# Designing an antibody Fv against ferrous iron transport protein A

The target is ferrous iron transport protein A from Caudoviricetes.

Target sequence: MTMEPSELRQSDVGRALEIATKVKSKPIRGTILELLPPKGGVVRVLLRQGFGNRWHTLTSVDSVELPAN

Starting Fv, numbered sequentially along each chain: VH: QVQLVQSGAEVKKPGASVKVSCRASGYTITSDITSWVRQAPGQGLEWMGWIYPLLNIKDYSQKLQGRVTMTTDTSTNTVYMELRTLQSDDTAVYYCARSEVPKSPGANPKEVEVWGQGTTVTVSS VL: DVVMTQSPLSLPVTLGQPASISCRSSQSLLDDKGNTQLNWFQQGPGQSPRRLIYKLSNRASGVPDRFSGSGSGTDFTLKISRVEAEDVGVYYCMQDADSPATFGGGTKVEIK

All structures here are computer models, and their effects on binding are predicted rather than measured.

## VH Trp50Arg

Q: What happens when arginine replaces this CDR-H2 tryptophan?

A: The variant ranks far worse. The tryptophan lies against target Thr31, Leu33 and Arg48, whereas the arginine variant cannot be placed reliably. Losing a broad ring and bringing positive charge near Arg48 could both contribute.

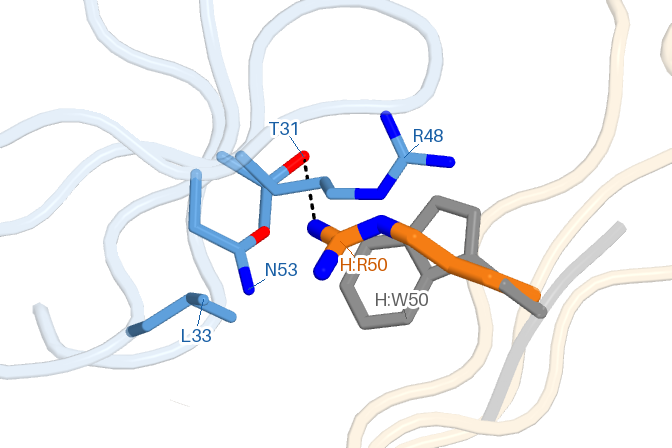
VH Trp50Arg near target Thr31, Leu33 and Arg48, with the old side chain gray, the new one orange and the target blue. The close-ups each come from a single predicted structure, whose polar contacts are dashed; the text follows the consensus of the predictions, so the two can differ.

## VH Ser35Arg

Q: How does arginine fare at this CDR-H1 site?

A: Computed binding goes down. Serine hydrogen-bonds to target Arg48 and touches Phe51. Arginine keeps the Phe51 contact and bonds to its backbone, but sits close to Arg48, probably repelling it. The salt bridge from VH Glu111 to target Arg54 also disappears.

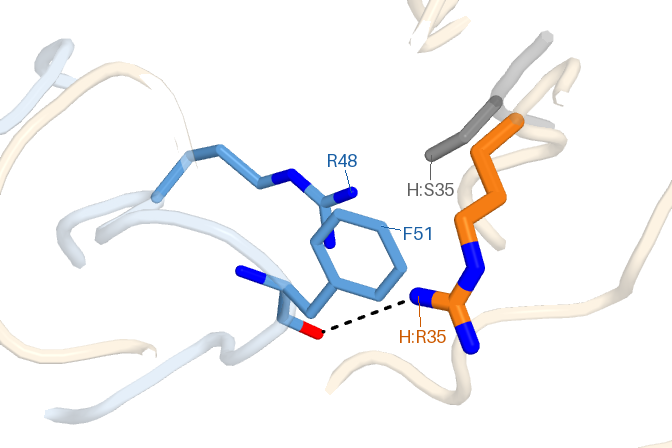
VH Ser35Arg with target Arg48 and Phe51.

## VH Tyr52Ile, VH Glu113Leu and VL Ala97Tyr

Q: What do these substitutions in CDR-H2, CDR-H3 and CDR-L3 do together?

A: They are expected to hurt. VH Leu113 gains contact with target Phe51, and VL Tyr97 with Ile28. However, VH Ile52 only grazes target Leu33, which also loses VH Ile33, Trp50 and Ile57. Uncovering that hydrophobic residue may outweigh the gains.

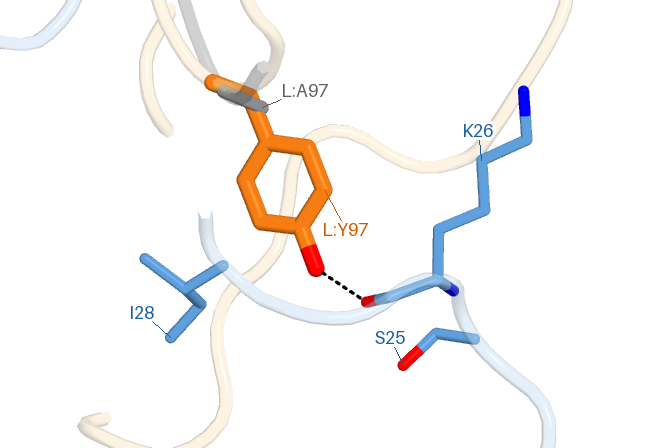
VL Ala97Tyr with target Ser25, Lys26 and Ile28.

## VH Ile57Glu, VH Pro105Val and VL Leu30Glu

Q: How do two glutamates and a valine affect the ranking?

A: The variant scores far below the starting design, and its position on the target is uncertain. Originally, VH Ile57 meets target Gly14 and Leu33, VH Pro105 meets Leu36, Arg44 and Trp55, and VL Leu30 is peripheral. Charge beside Leu33 may be costly, but no single substitution can be blamed.

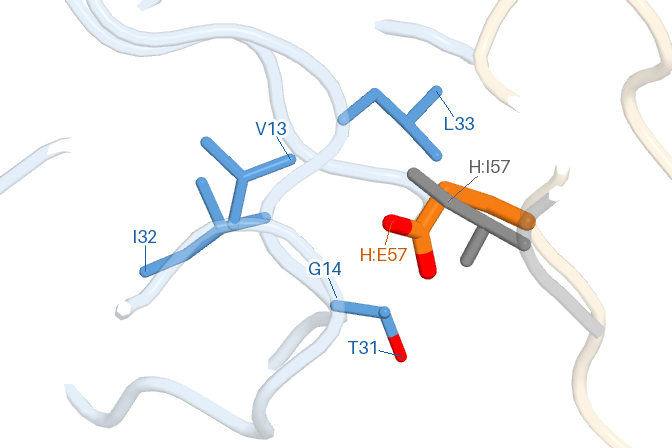
VH Ile57Glu, laid onto the earlier design's pose, near target Gly14 and Leu33.

## VH Val101Ile

Q: Does one extra carbon in CDR-H3 matter?

A: It is expected to help, and this becomes the best design so far. Valine skims target Leu46 and Asn53, while the longer isoleucine settles against Asn53, perhaps filling spare room. Contacts also shift in CDR-L1, where VL Asp31 and Lys33 take over target Ile28 from Asp32.

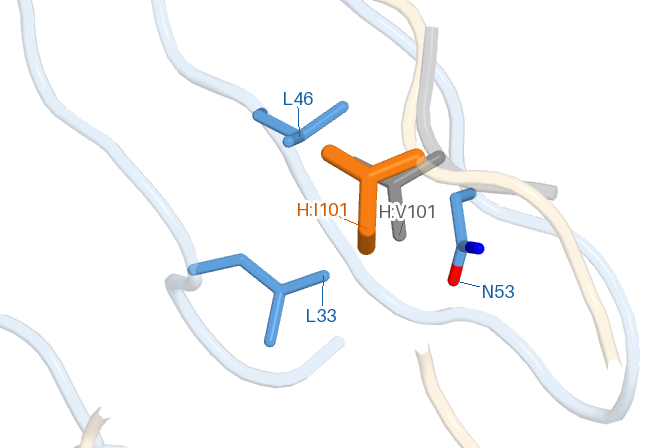
VH Val101Ile with target Leu33, Leu46 and Asn53.

## VH Leu55Ser and VL Ser28Ala

Q: What comes of smaller side chains in CDR-H2 and CDR-L1?

A: This pair ranks worse than the best design so far. VH Ser55 trades leucine's faint contacts for a hydrogen bond to the backbone of target Leu33, and VL Ala28 gives up a marginal touch on Lys26. Elsewhere, VH Ser99 loses its bond to target Arg48 and VH Ser35 leaves Phe51, which may matter more.

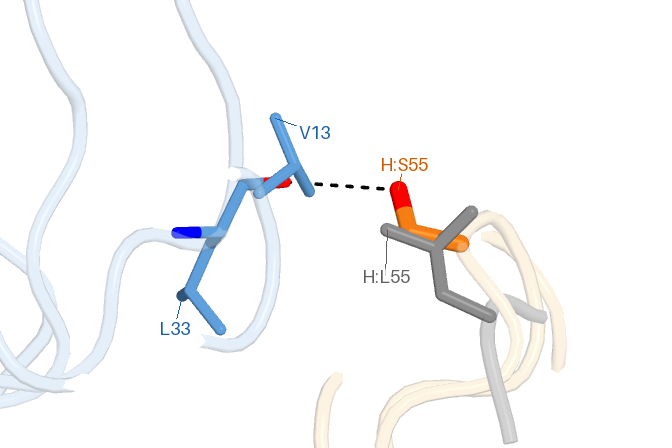
VH Leu55Ser with target Val13 and Leu33.

## VL Asp96Ser

Q: What if this CDR-L3 aspartate becomes serine?

A: Computed binding drops sharply. Aspartate rests against target Gly50 and forms a salt bridge with Arg54. Neutral serine cannot supply that charge pairing, which may be why the model finds no dependable arrangement for the complex.

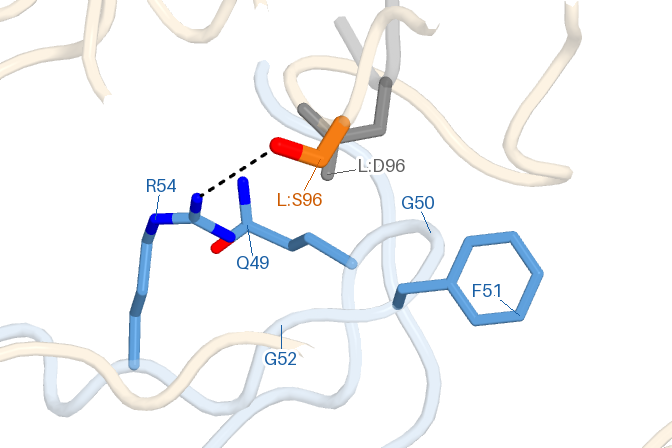
VL Asp96Ser near target Gly50 and Arg54.

## VH Pro105Val, VL Ser28Val and VL Leu30Phe

Q: How do two valines and a phenylalanine compare?

A: They score below the best design so far. VL Val28 and Phe30 reach target Lys24 and Val23, respectively. VH Val105 keeps proline's contacts with target Arg44 and Trp55 but loses Leu36, and the backbone bond from VH Ser104 to Trp55 goes too. The rearrangements may cost more than they add.

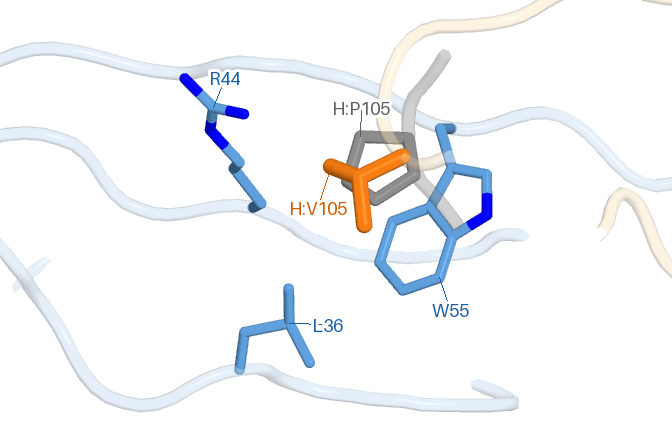
VH Pro105Val with target Leu36, Arg44 and Trp55.

## VH Pro105Ala, VL Leu30Trp and VL Asp96Phe

Q: What about an alanine and two aromatic rings?

A: The variant is predicted to bind much more weakly, and no trustworthy binding geometry emerges. Phenylalanine cannot replace the salt bridge from VL Asp96 to target Arg54. That echoes the serine result, though the other substitutions may contribute.

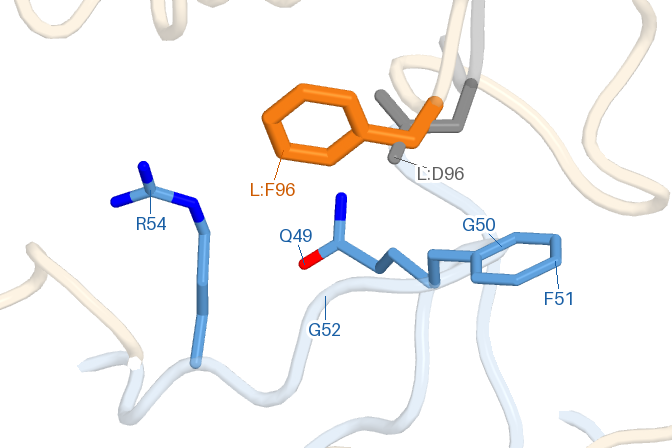
VL Asp96Phe near target Gly50, Phe51 and Arg54.

## VL Asp96Gln

Q: What does glutamine do at position 96?

A: It ranks far worse. Glutamine only brushes target Gln49, Phe51, Gly52 and Arg54. The salt bridge is gone, and VL Gln37 stops resting against Arg54. Polarity without negative charge appears insufficient here.

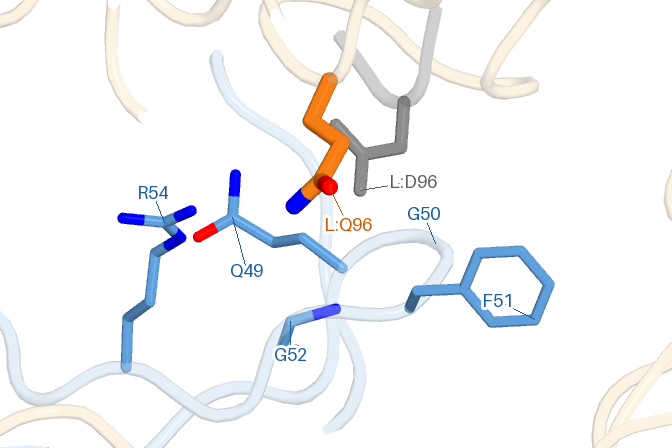
VL Asp96Gln with target Gln49, Phe51, Gly52 and Arg54.

## VH Ser104Arg and VL Gln37Tyr

Q: What follows from larger side chains in CDR-H3 and CDR-L1?

A: Computed binding goes up, and both substitutions enter the best design so far. VH Arg104 retains serine's backbone bond to target Trp55. VL Tyr37 loses glutamine's hydrogen bond to target Arg54 but lies against both Arg54 and Ile28, a good setting for an aromatic ring. VH Glu113, VH Trp115 and VL Phe41 also close around target Phe51. The two substitutions' effects cannot be separated here.

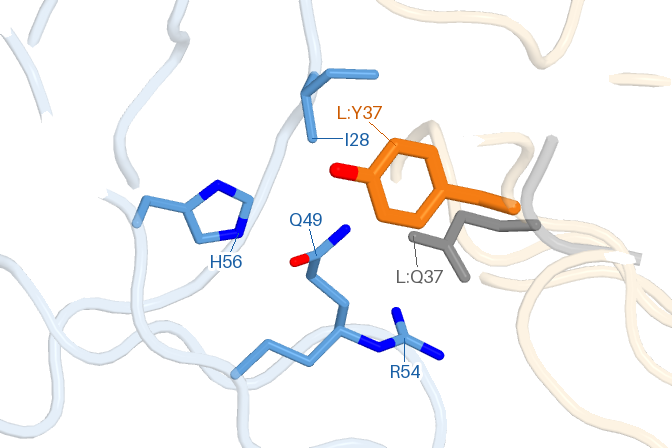
VL Gln37Tyr with target Ile28, Gln49, Arg54 and His56.

## VH Pro105Ala

Q: What does this alanine do on its own?

A: The ranking is essentially unchanged, and proline stays. Alanine drops the contacts with target Leu36, Arg44 and Trp55 and merely skims Glu34, while VH Arg104 loses its bond to Trp55. The contacts do not explain why these losses cost so little.

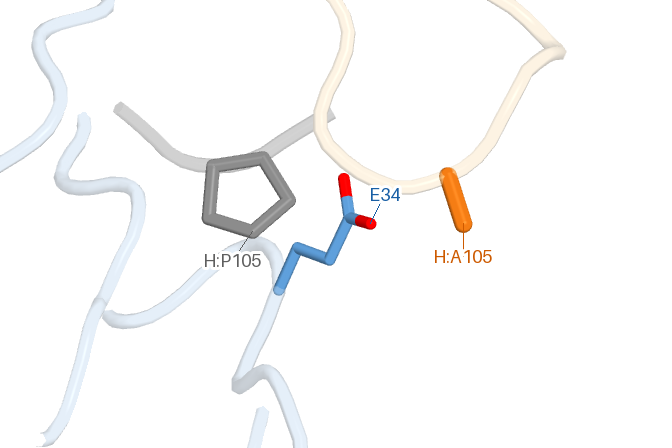
VH Pro105Ala near target Glu34, with the old binder laid onto the new pose.

## VL Asp96Ala and VL Ser99Phe

Q: How does this CDR-L3 pair fare?

A: It scores far below the best design so far. Ala96 lacks aspartate's salt bridge to target Arg54 and its backbone bond to Gln49. Phe99 makes no lasting contact where serine touched target Arg29. The missing charge is again a likely cause, though not isolated here.

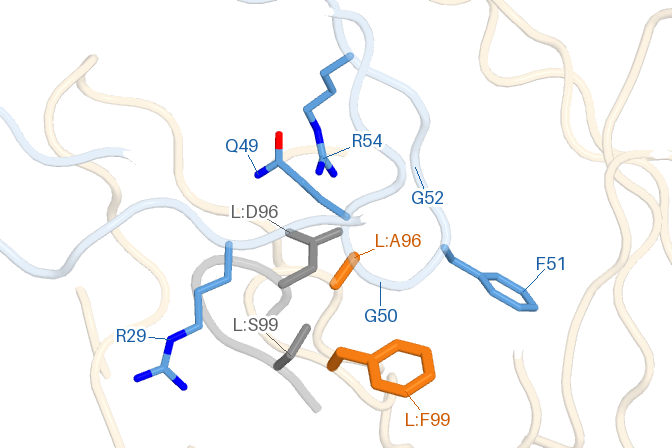
VL Asp96Ala and Ser99Phe with target Arg29, Gln49 and Arg54.

## VH Ile101Val, VH Arg104Ser and VL Gln27Ile

Q: What happens when two VH reversions accompany a CDR-L1 isoleucine?

A: The variant is predicted to bind more tightly and becomes the best design so far. VH Val101 loosens the contact with target Asn53, and VH Ser104 keeps the backbone bond to Trp55. VL Ile27, like glutamine, lies along target Lys26, whose hydrocarbon stem may suit it. VL Asp32 gains a bond to the backbone of target Lys22. No substitution earns sole credit, but VH Ile101 and Arg104 appear dispensable in this setting.

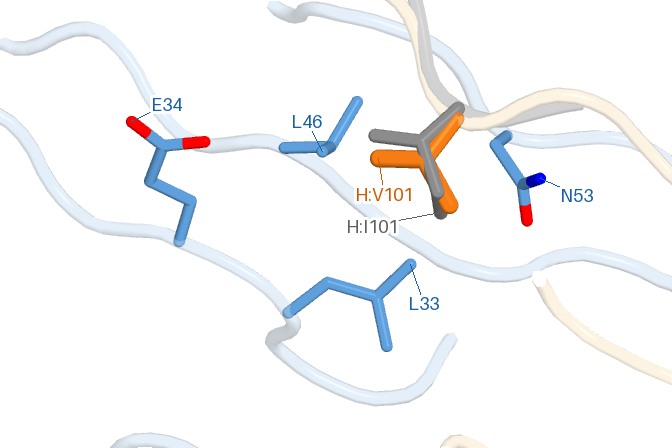
VH Ile101Val with target Leu33, Leu46 and Asn53.

## VH Glu100Leu and VL Leu30Val

Q: What do these substitutions in CDR-H3 and CDR-L1 change?

A: Computed binding goes down, so neither is kept. VH Leu100 preserves glutamate's backbone bond to target Asn53, and VL position 30 remains peripheral. VL Asp32 loses its bond to target Lys22, but the contacts offer little further explanation.

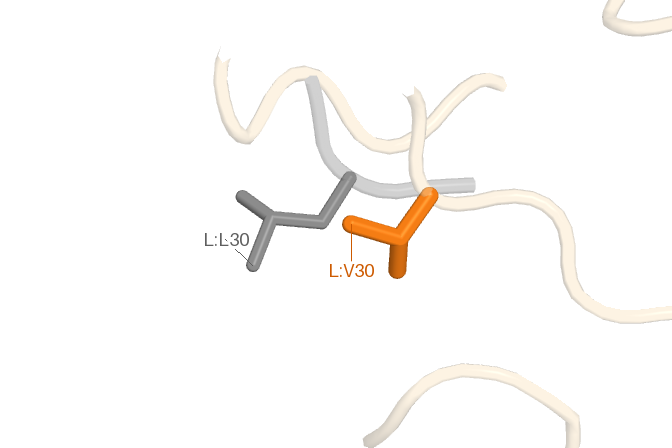
VL Leu30Val, with no target residue close enough to be drawn.

## The resulting design

The best design overall differs from the start only by VL Gln27Ile and VL Gln37Tyr. It ranks far better than the starting Fv, and its interface is modelled with confidence.

Final sequence: VH: QVQLVQSGAEVKKPGASVKVSCRASGYTITSDITSWVRQAPGQGLEWMGWIYPLLNIKDYSQKLQGRVTMTTDTSTNTVYMELRTLQSDDTAVYYCARSEVPKSPGANPKEVEVWGQGTTVTVSS VL: DVVMTQSPLSLPVTLGQPASISCRSSISLLDDKGNTYLNWFQQGPGQSPRRLIYKLSNRASGVPDRFSGSGSGTDFTLKISRVEAEDVGVYYCMQDADSPATFGGGTKVEIK

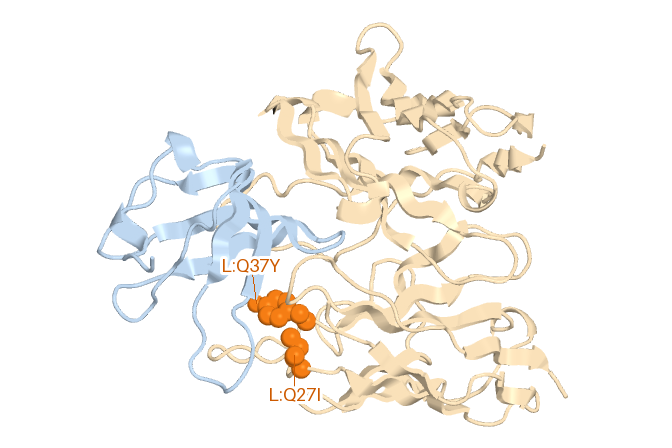
The whole final complex, with the target pale blue, the binder pale orange and the side chains that differ from the start as orange spheres.

## What this target wants from a binder

The predictions most clearly favor aspartate at VL 96, paired with target Arg54. Every variant replacing it ranks far worse. VH Glu111 also pairs with Arg54, and VL Asp98 with target Lys26 and Arg29.

Around target Phe51, the models favor a largely hydrophobic pocket that includes VH Val37 and Trp115 and VL Met94, Phe41 and Phe103. Target Leu33 is covered by the nonpolar surfaces of VH Ile33, Trp50 and Tyr52, while small, polar VH Ser35 and Ser99 hydrogen-bond to target Arg48.

An aromatic ring at VL 37 and isoleucine at VL 27 are favored too, although neither is tested alone. VH 101 accommodates valine or isoleucine, VH 104 contacts the target through its backbone, and VH 105 tolerates alanine.

The predictions argue against neutralizing VL 96, putting positive charge near target Arg48 at VH 35 or 50, and gaining contacts elsewhere at the expense of those around target Leu33.